Interviewer: What surface of the target does the binder cover?

Designer: The target is a LuxR C-terminal-related transcriptional regulator from Bacteroidota, and the surface is a stretch of beta strands with helices alongside. Every structure and binding effect here is a computational judgment, not a measurement.

Interviewer: The target sequence is: MKINTVGFDFYETLPLEDRKDYSISYDFHLTNNEGKLILINQKLTPIFLTEEGKIWKAICLVSLSTQQHAGNIIIQRNRYNETYKYDLSSCCWKRIEKIALSDREKEILRYSIRGYSINEISEKLFISSDTVKFHRRKLFEKLEVSNISEAISYASQNELI

The starting minibinder, 63 residues long, is: QNFRMSRPRIIAKDDDTVTLEDEDGDVFTVPISDLSRGVLLAYDFQNRSPRLFVLTREDVDNF

Backbone model:
């Protein structure tokens, strides 16, 4: 079974006007120039559709995966809390709950993406740096990550902000 | 199988998004958070020849 086929079948079930709202992501292995296997995440987002509703142009974001295994086929409706994961054993899409970040956790991620330090974030938000560290710890616990780079990758891959 | 490398033009940027124009004049918007993870590619299904362009976070930051 090819991952692209499963994703395109999903798009064919959607009303034409909704299809551009959905992106599909999945993890797969590539062999790099040194002969090593690396796990890659690809997120495909349609940009333009034909009048018949076929994907005409799409954007793919390619990045290092934060997962341990290939697959993880996910469709996310952009700007909505609507996420599906394809269950390979049952061959069907199952709706899943996204992790919900607090407003403070989202603010910290947003500034961190822009490269701000903890002290700079505390100044921007008018809270102590200890309070920023507290929210960062809660964020890392929620996402089961160990550092801000992993948190940013996870949040972007899962549309949490 | 053959990717043509092209470079999209950045035409606008705000705090959360960057707006791009491709070779065909088509305009589209990408969240900046997507670029912190990796590389942006484009695929043109109509021409049956995939096109690649690379946009990095550094490209957006330098705009």

Does changing the binder with Leu40→Pro, Ala42→Pro and Asp44→Glu improve on that baseline?

Designer: All three sit in its fourth strand, with unknown contacts because the start has no reliable docking position. No, predicted binding is poorer. The variant doesn't settle either, and prolines plausibly disrupt the strand.

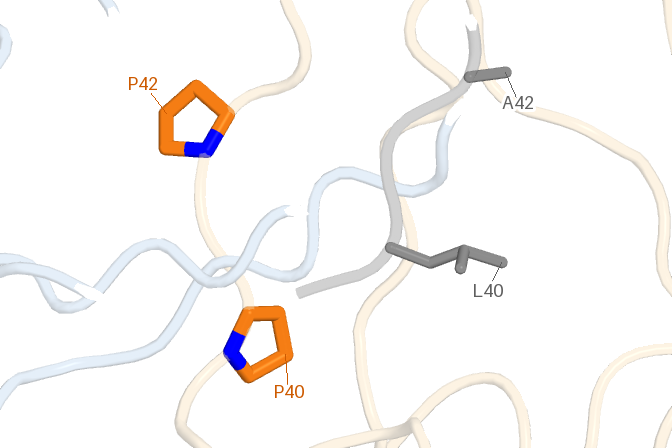
Leu40→Pro and Ala42→Pro, old side chains gray and new orange, with the old binder overlaid on the new pose and no target residue (otherwise blue) near enough to draw. In every panel, a dashed line is a polar contact in that particular model; only those that persist from model to model count as bonds in the text.

Interviewer: What would you expect from Asp22→Glu, in the second strand, with Leu40→Ile?

Designer: Likely weaker binding. Without a trustworthy pose, the cause is unclear.

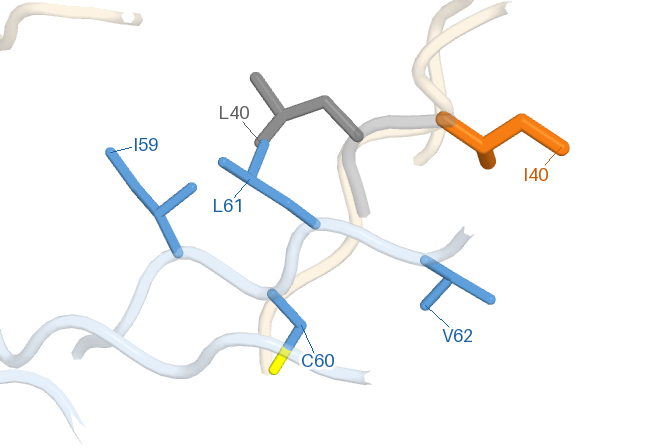
Leu40→Ile beside target Ile59, Cys60, Leu61 and Val62.

Interviewer: What is the effect of Tyr43→His in the fourth strand, with Asp16→Glu and Gln46→Arg in loops?

Designer: Negligible, as predicted. Placement stays uncertain, and the start remains the baseline.

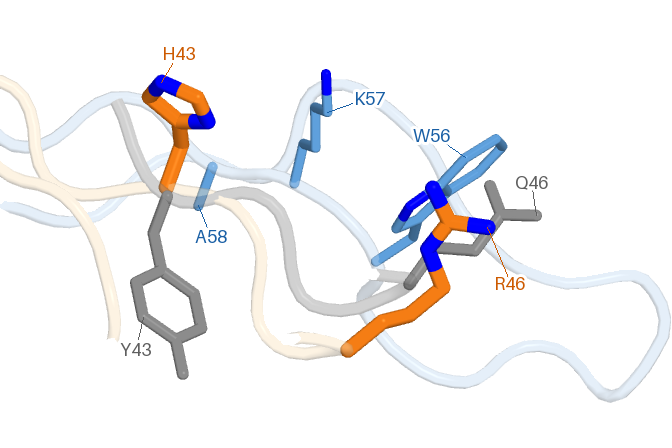
Tyr43→His and Gln46→Arg near target Trp56, Lys57 and Ala58.

Interviewer: Does Gln46→Met bind more poorly?

Designer: No, predicted binding is comparable. A greasier side chain here still leaves the docking unresolved.

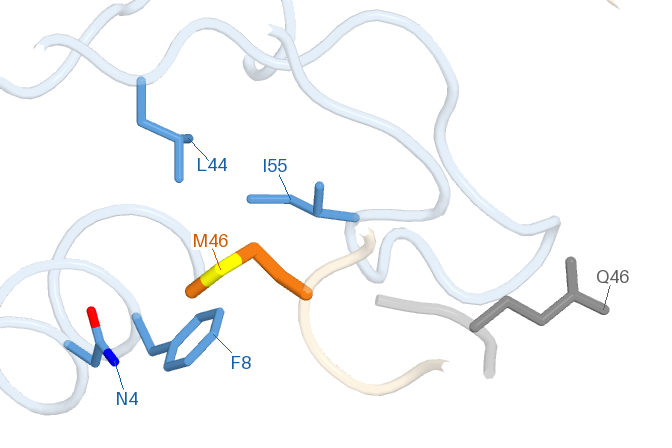
Gln46→Met, with the old binder overlaid on the new pose, near target Asn4, Phe8, Leu44 and Ile55.

Interviewer: Does the loop change Arg37→Lys make a better binder?

Designer: No, they're modelled as on par. The positive charge remains, as does the uncertain placement.

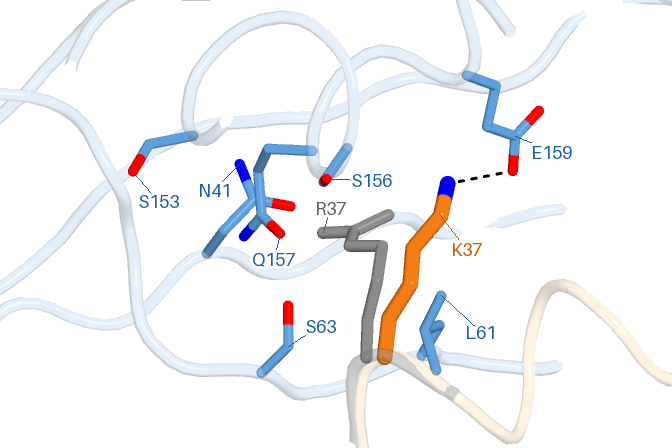
Arg37→Lys near target Leu61, Ser63, Ser153 and Ser156.

Interviewer: What should Arg37→Leu with Tyr43→Glu do?

Designer: Expect weaker binding. There are no dependable contacts to explain it.

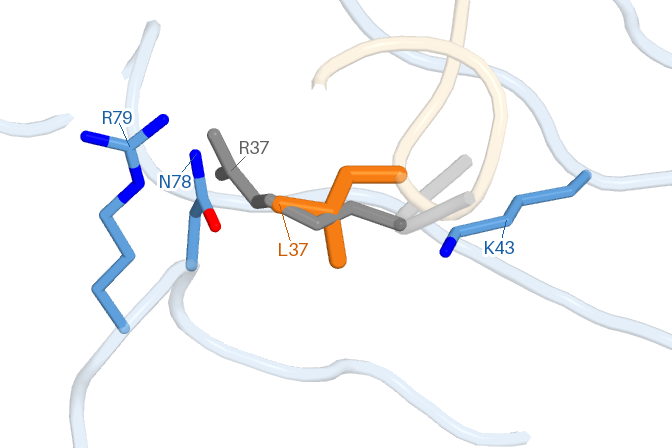
Arg37→Leu, with the old binder overlaid on the new pose, near target Lys43, Asn78 and Arg79.

Interviewer: How would you sum up Asp15→Glu, in a loop?

Designer: Neutral, by prediction. The longer acid gives no clearer docking.

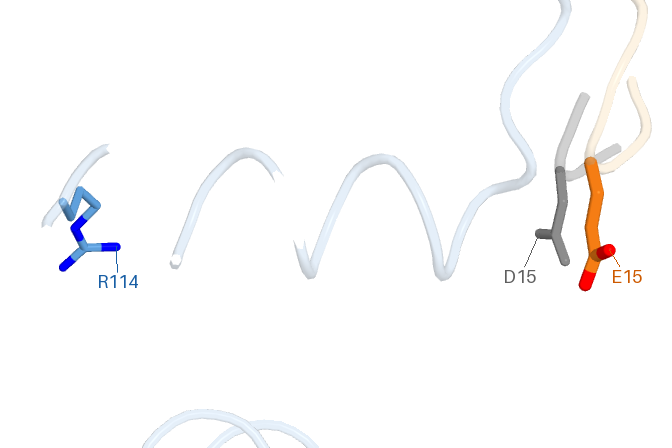
Asp15→Glu near target Arg114.

Interviewer: Is Ala42→Leu, in the fourth strand, a poorer binder than the baseline?

Designer: No, it is predicted to bind far more strongly, and becomes the baseline. The binder now has a definite pose, with Leu42 against target Ile47 and Ile59. Leucine probably covers a hydrophobic patch that alanine is too short to fill.

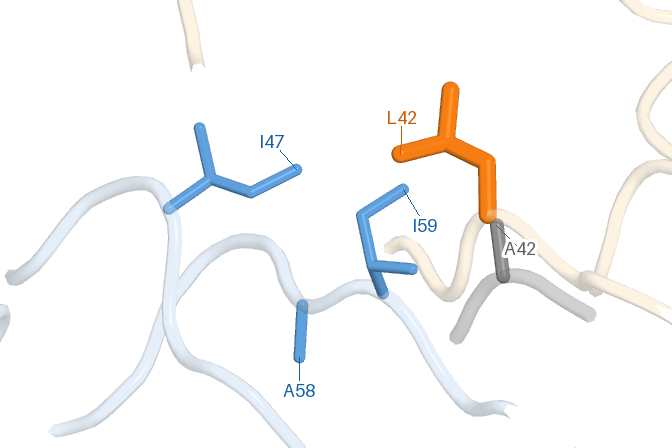
Ala42→Leu beside target Ile47, Ala58 and Ile59.

Interviewer: Is Arg37→Gln better than this baseline?

Designer: Arg37 rests on target Leu61, near the like charge of target Lys43. No, the variant is computed to be poorer. Gln37 touches target Ile152 and hydrogen-bonds to target Ser153, while binder Asp34 gains a bond to target Ser156. Losing arginine's packing may cost more than easing the repulsion saves.

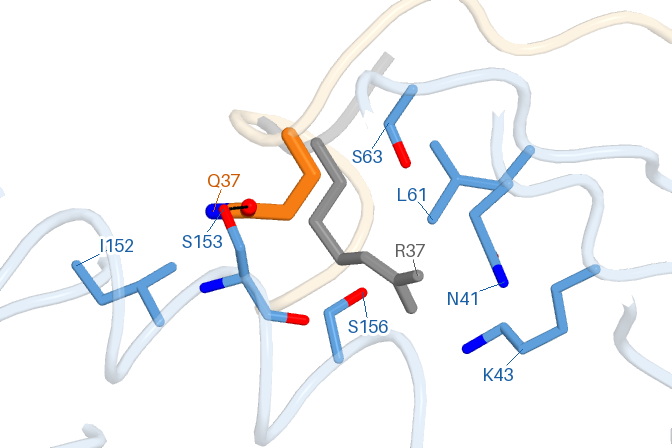
Arg37→Gln among target Lys43, Leu61, Ile152 and Ser153.

Interviewer: What do you expect from Tyr43→His alone?

Designer: Tyr43 pairs backbone to backbone with target Ala58. Expect roughly unchanged binding, so the baseline stays. Histidine keeps that bond and adds contact with target Cys60, suggesting the backbone matters most here.

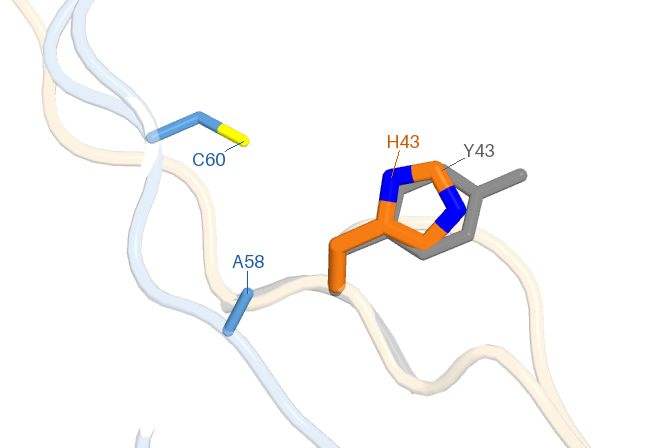
Tyr43→His beside target Ala58 and Cys60.

Interviewer: Briefly, what follows from Leu40→Asp with Arg51→His?

Designer: Leu40 lies against target Leu61, and binder Arg51, in the fifth strand, sits near target Lys57. The prediction is a steep decline. The defined pose disappears, perhaps because a charge is costly to bury against leucine, though neither change is isolated.

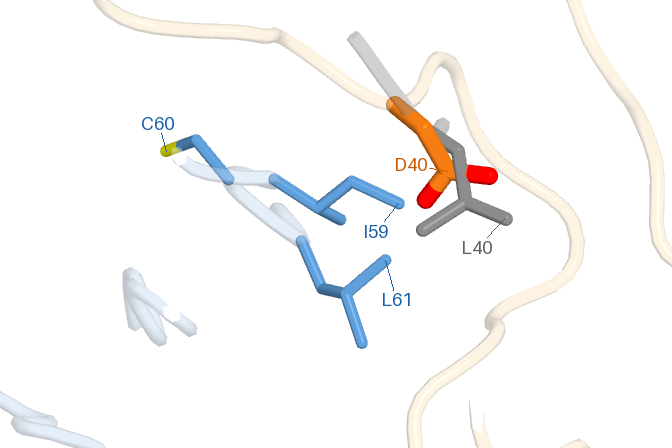
Leu40→Asp near target Ile59, Cys60 and Leu61.

Interviewer: Do Val39→Tyr, Asp44→Met and Asp61→Lys together weaken binding?

Designer: Val39 pairs with the backbone of target Val62, Asp44 leans on target Lys57, and Asp61, in the binder's helix, has no lasting contact. Yes, predicted binding is weaker. Both contacts survive and binder Arg37 gains a hydrogen bond to target Ser63, so the contacts don't explain the loss.

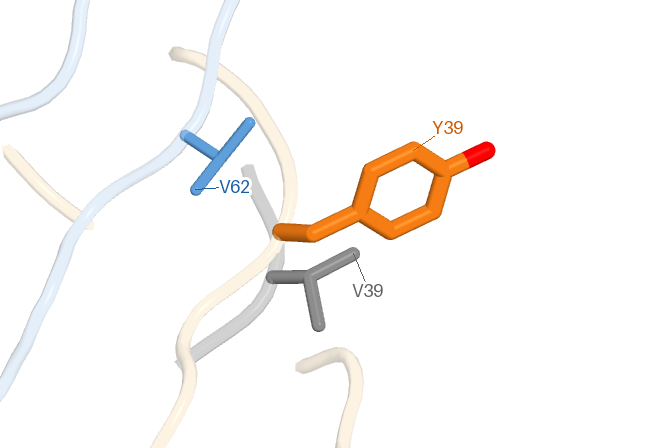
Val39→Tyr beside target Val62.

Interviewer: Do Asp26→Glu, Gly38→Asp and Asp44→Arg make a better binder?

Designer: Asp26, in the third strand, touches target Phe48 and forms a salt bridge with target Lys57, which Asp44 also contacts. Gly38, in a loop, grazes target residues 61 to 63. No, the variant is modelled as far poorer. It no longer docks reliably. Arg44 may repel that lysine, or Asp38 may crowd the target strand, but the effects can't be separated.

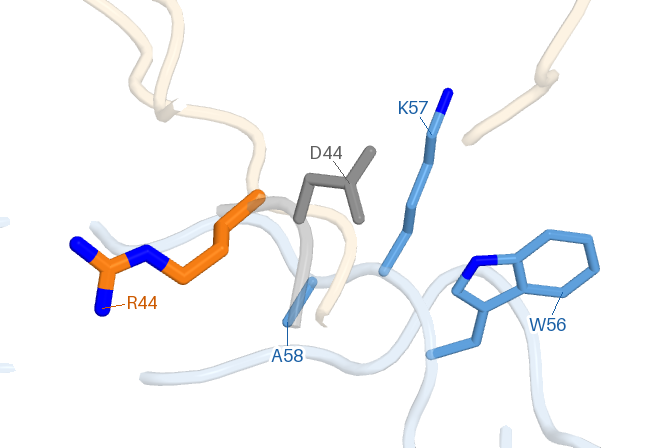
Asp44→Arg, with the variant overlaid on the earlier pose, near target Trp56, Lys57 and Ala58.

Interviewer: What would Asp34→Glu with Arg37→Ala do?

Designer: Both loop residues touch target Leu61, and Asp34 makes a salt bridge with target Lys43. Expect much weaker binding. Placement becomes uncertain, possibly because trimming the arginine and lengthening the acid together spoil the loop's fit.

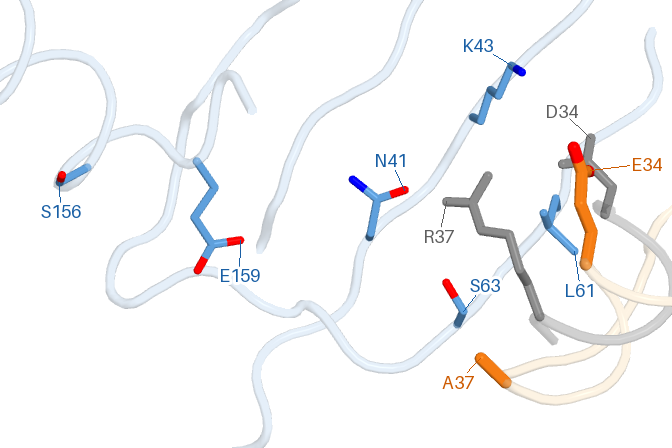
Arg37→Ala and Asp34→Glu near target Lys43, Leu61 and Ser156.

Interviewer: Your short verdict on Leu35→Val, Leu42→Tyr and Tyr43→Arg?

Designer: Leu35, in a loop, has no regular partner, Leu42 covers target Ile47 and Ile59, and Tyr43 pairs with target Ala58. Improvement is predicted, and all three enter the baseline.

Tyr42 keeps both isoleucines and reaches target Lys57. Arg43 keeps the backbone bond and touches target Cys60, while Val35 stays unengaged. Binder Asp44 gains a hydrogen bond to target Trp56, although binder Asp22 and Asp24 lose salt bridges to target Lys57. Broader packing may outweigh those losses, but no single change can take the credit.

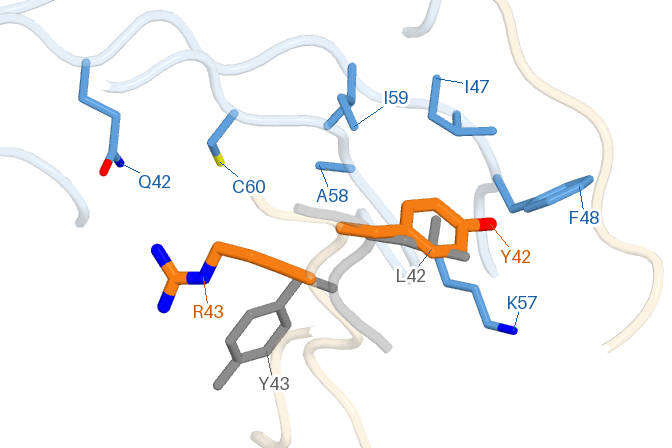
Leu42→Tyr and Tyr43→Arg beside target Ile47, Lys57, Ala58, Ile59 and Cys60.

Interviewer: Does Asp22→Glu with Ile32→Leu bind more poorly than that?

Designer: Neither old residue consistently meets the target. No, predicted binding is stronger, and both changes carry forward. Glu22 still has no partner, but Leu32, in a loop, lies against target Arg114. That arginine also gains packing and a backbone hydrogen bond from binder Asp15, and a salt bridge from binder Asp16. The pair may help these loops settle around it.

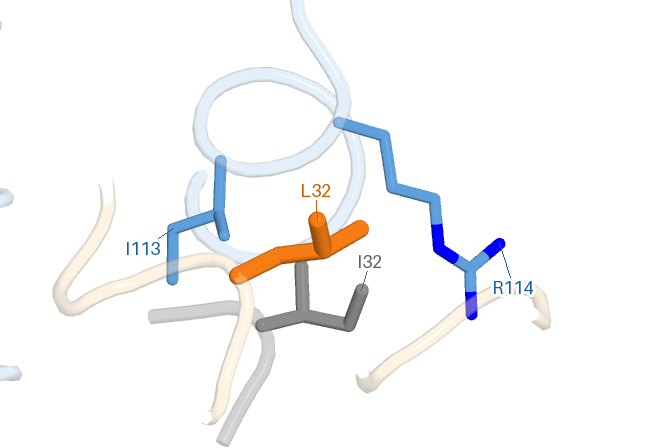
Ile32→Leu beside target Ile113 and Arg114.

Interviewer: Is Asp26→Asn better than the updated baseline?

Designer: Asp26 still touches target Phe48 and pairs with target Lys57. No, the variant is predicted to be far poorer. Asparagine keeps the packing but loses the salt bridge. Binder Asp16, Ser33 and Arg37 also lose interactions with target Arg114, Ser156 and Ser153, respectively. Since the two side chains are nearly the same size, the charge is probably what matters.

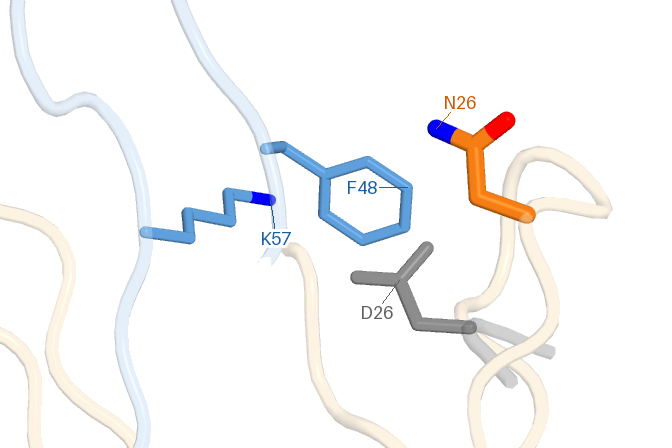
Asp26→Asn beside target Phe48 and Lys57.

Interviewer: What do you anticipate from Gln46→Arg with Ser49→Thr?

Designer: Gln46 lies against target Trp56 and hydrogen-bonds to it, while Ser49, also in a loop, has no persistent contact. Expect about the same binding, so neither is kept. Arg46 retains only the packing and Thr49 adds nothing, suggesting that hydrogen bond is dispensable.

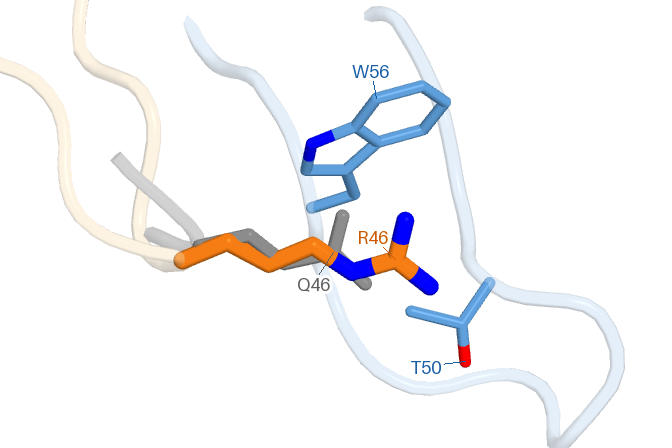
Gln46→Arg near target Thr50 and Trp56.

Interviewer: And in brief, Gln46→Arg with Arg51→Tyr?

Designer: Gln46 has those same contacts, and Arg51 now has no stable partner on the target. The prediction is a sharp decline. Arg46 still touches target Trp56, and Tyr51 stays unengaged. Binder Asp15, Ser33 and Arg37 lose interactions with target Arg114, Ser156 and Ser149, respectively, and Arg37 shifts toward target Asn41, Gln157 and the like-charged Lys43. Since Arg46 is tolerated alongside Thr49, an indirect effect of Tyr51, or of the pairing, seems likely.

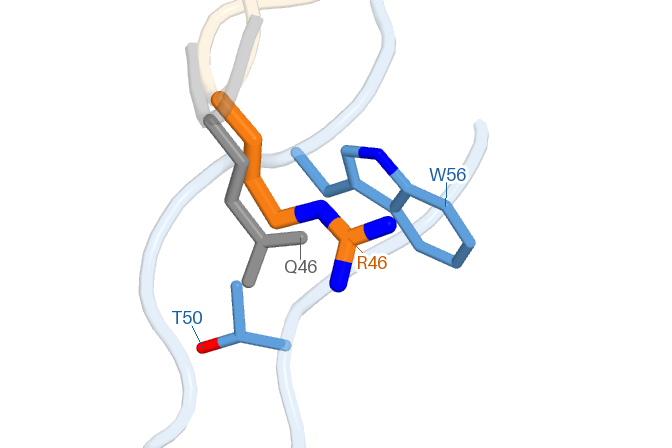
Gln46→Arg beside target Thr50 and Trp56.

Interviewer: Which design is best overall?

Designer: The one carrying Asp22→Glu, Ile32→Leu, Leu35→Val, Ala42→Tyr (by way of leucine) and Tyr43→Arg. Its interface is confidently modelled, and its predicted binding is far better than the start's.

Its sequence is: QNFRMSRPRIIAKDDDTVTLEEEDGDVFTVPLSDVSRGVLLYRDFQNRSPRLFVLTREDVDNF

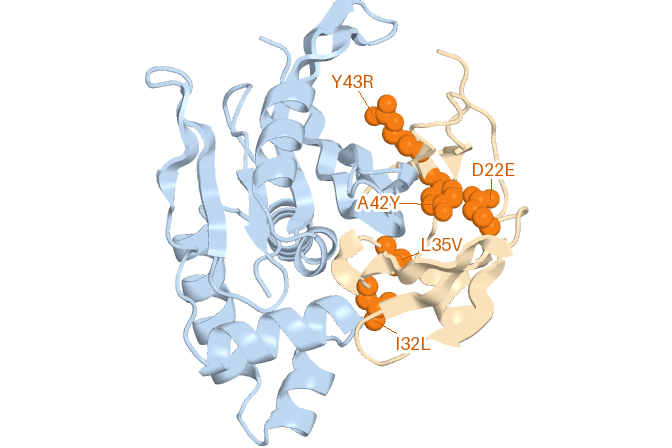
The final complex, target pale blue and binder pale orange, with side chains that differ from the start as orange spheres.

Interviewer: So what does this target want from a binder?

Designer: The predictions favor a strand whose backbone, at binder positions 39, 41, 43 and the adjoining 45, pairs with target Val62, Cys60, Ala58 and Trp56. They favor a large hydrophobic or aromatic side chain at 42, leucine or tyrosine, over target Ile47 and Ile59. Binder Phe28, Leu40 and Phe53 extend that packing, and Phe45 nestles among target Phe8, Leu44, Ile55 and Trp56.

Around this core, they favor Asp26 facing target Lys57, Asp34 facing target Lys43, Arg37 spanning target Leu61 and the helix at Ser153, and Leu32 with an acidic loop at target Arg114.

They argue against neutralizing Asp26 or shortening Arg37 to glutamine. Less certainly, since these changes come in combinations, they disfavor prolines in the pairing strand, acids at 38 or 40, arginine at 44 and replacing Arg51.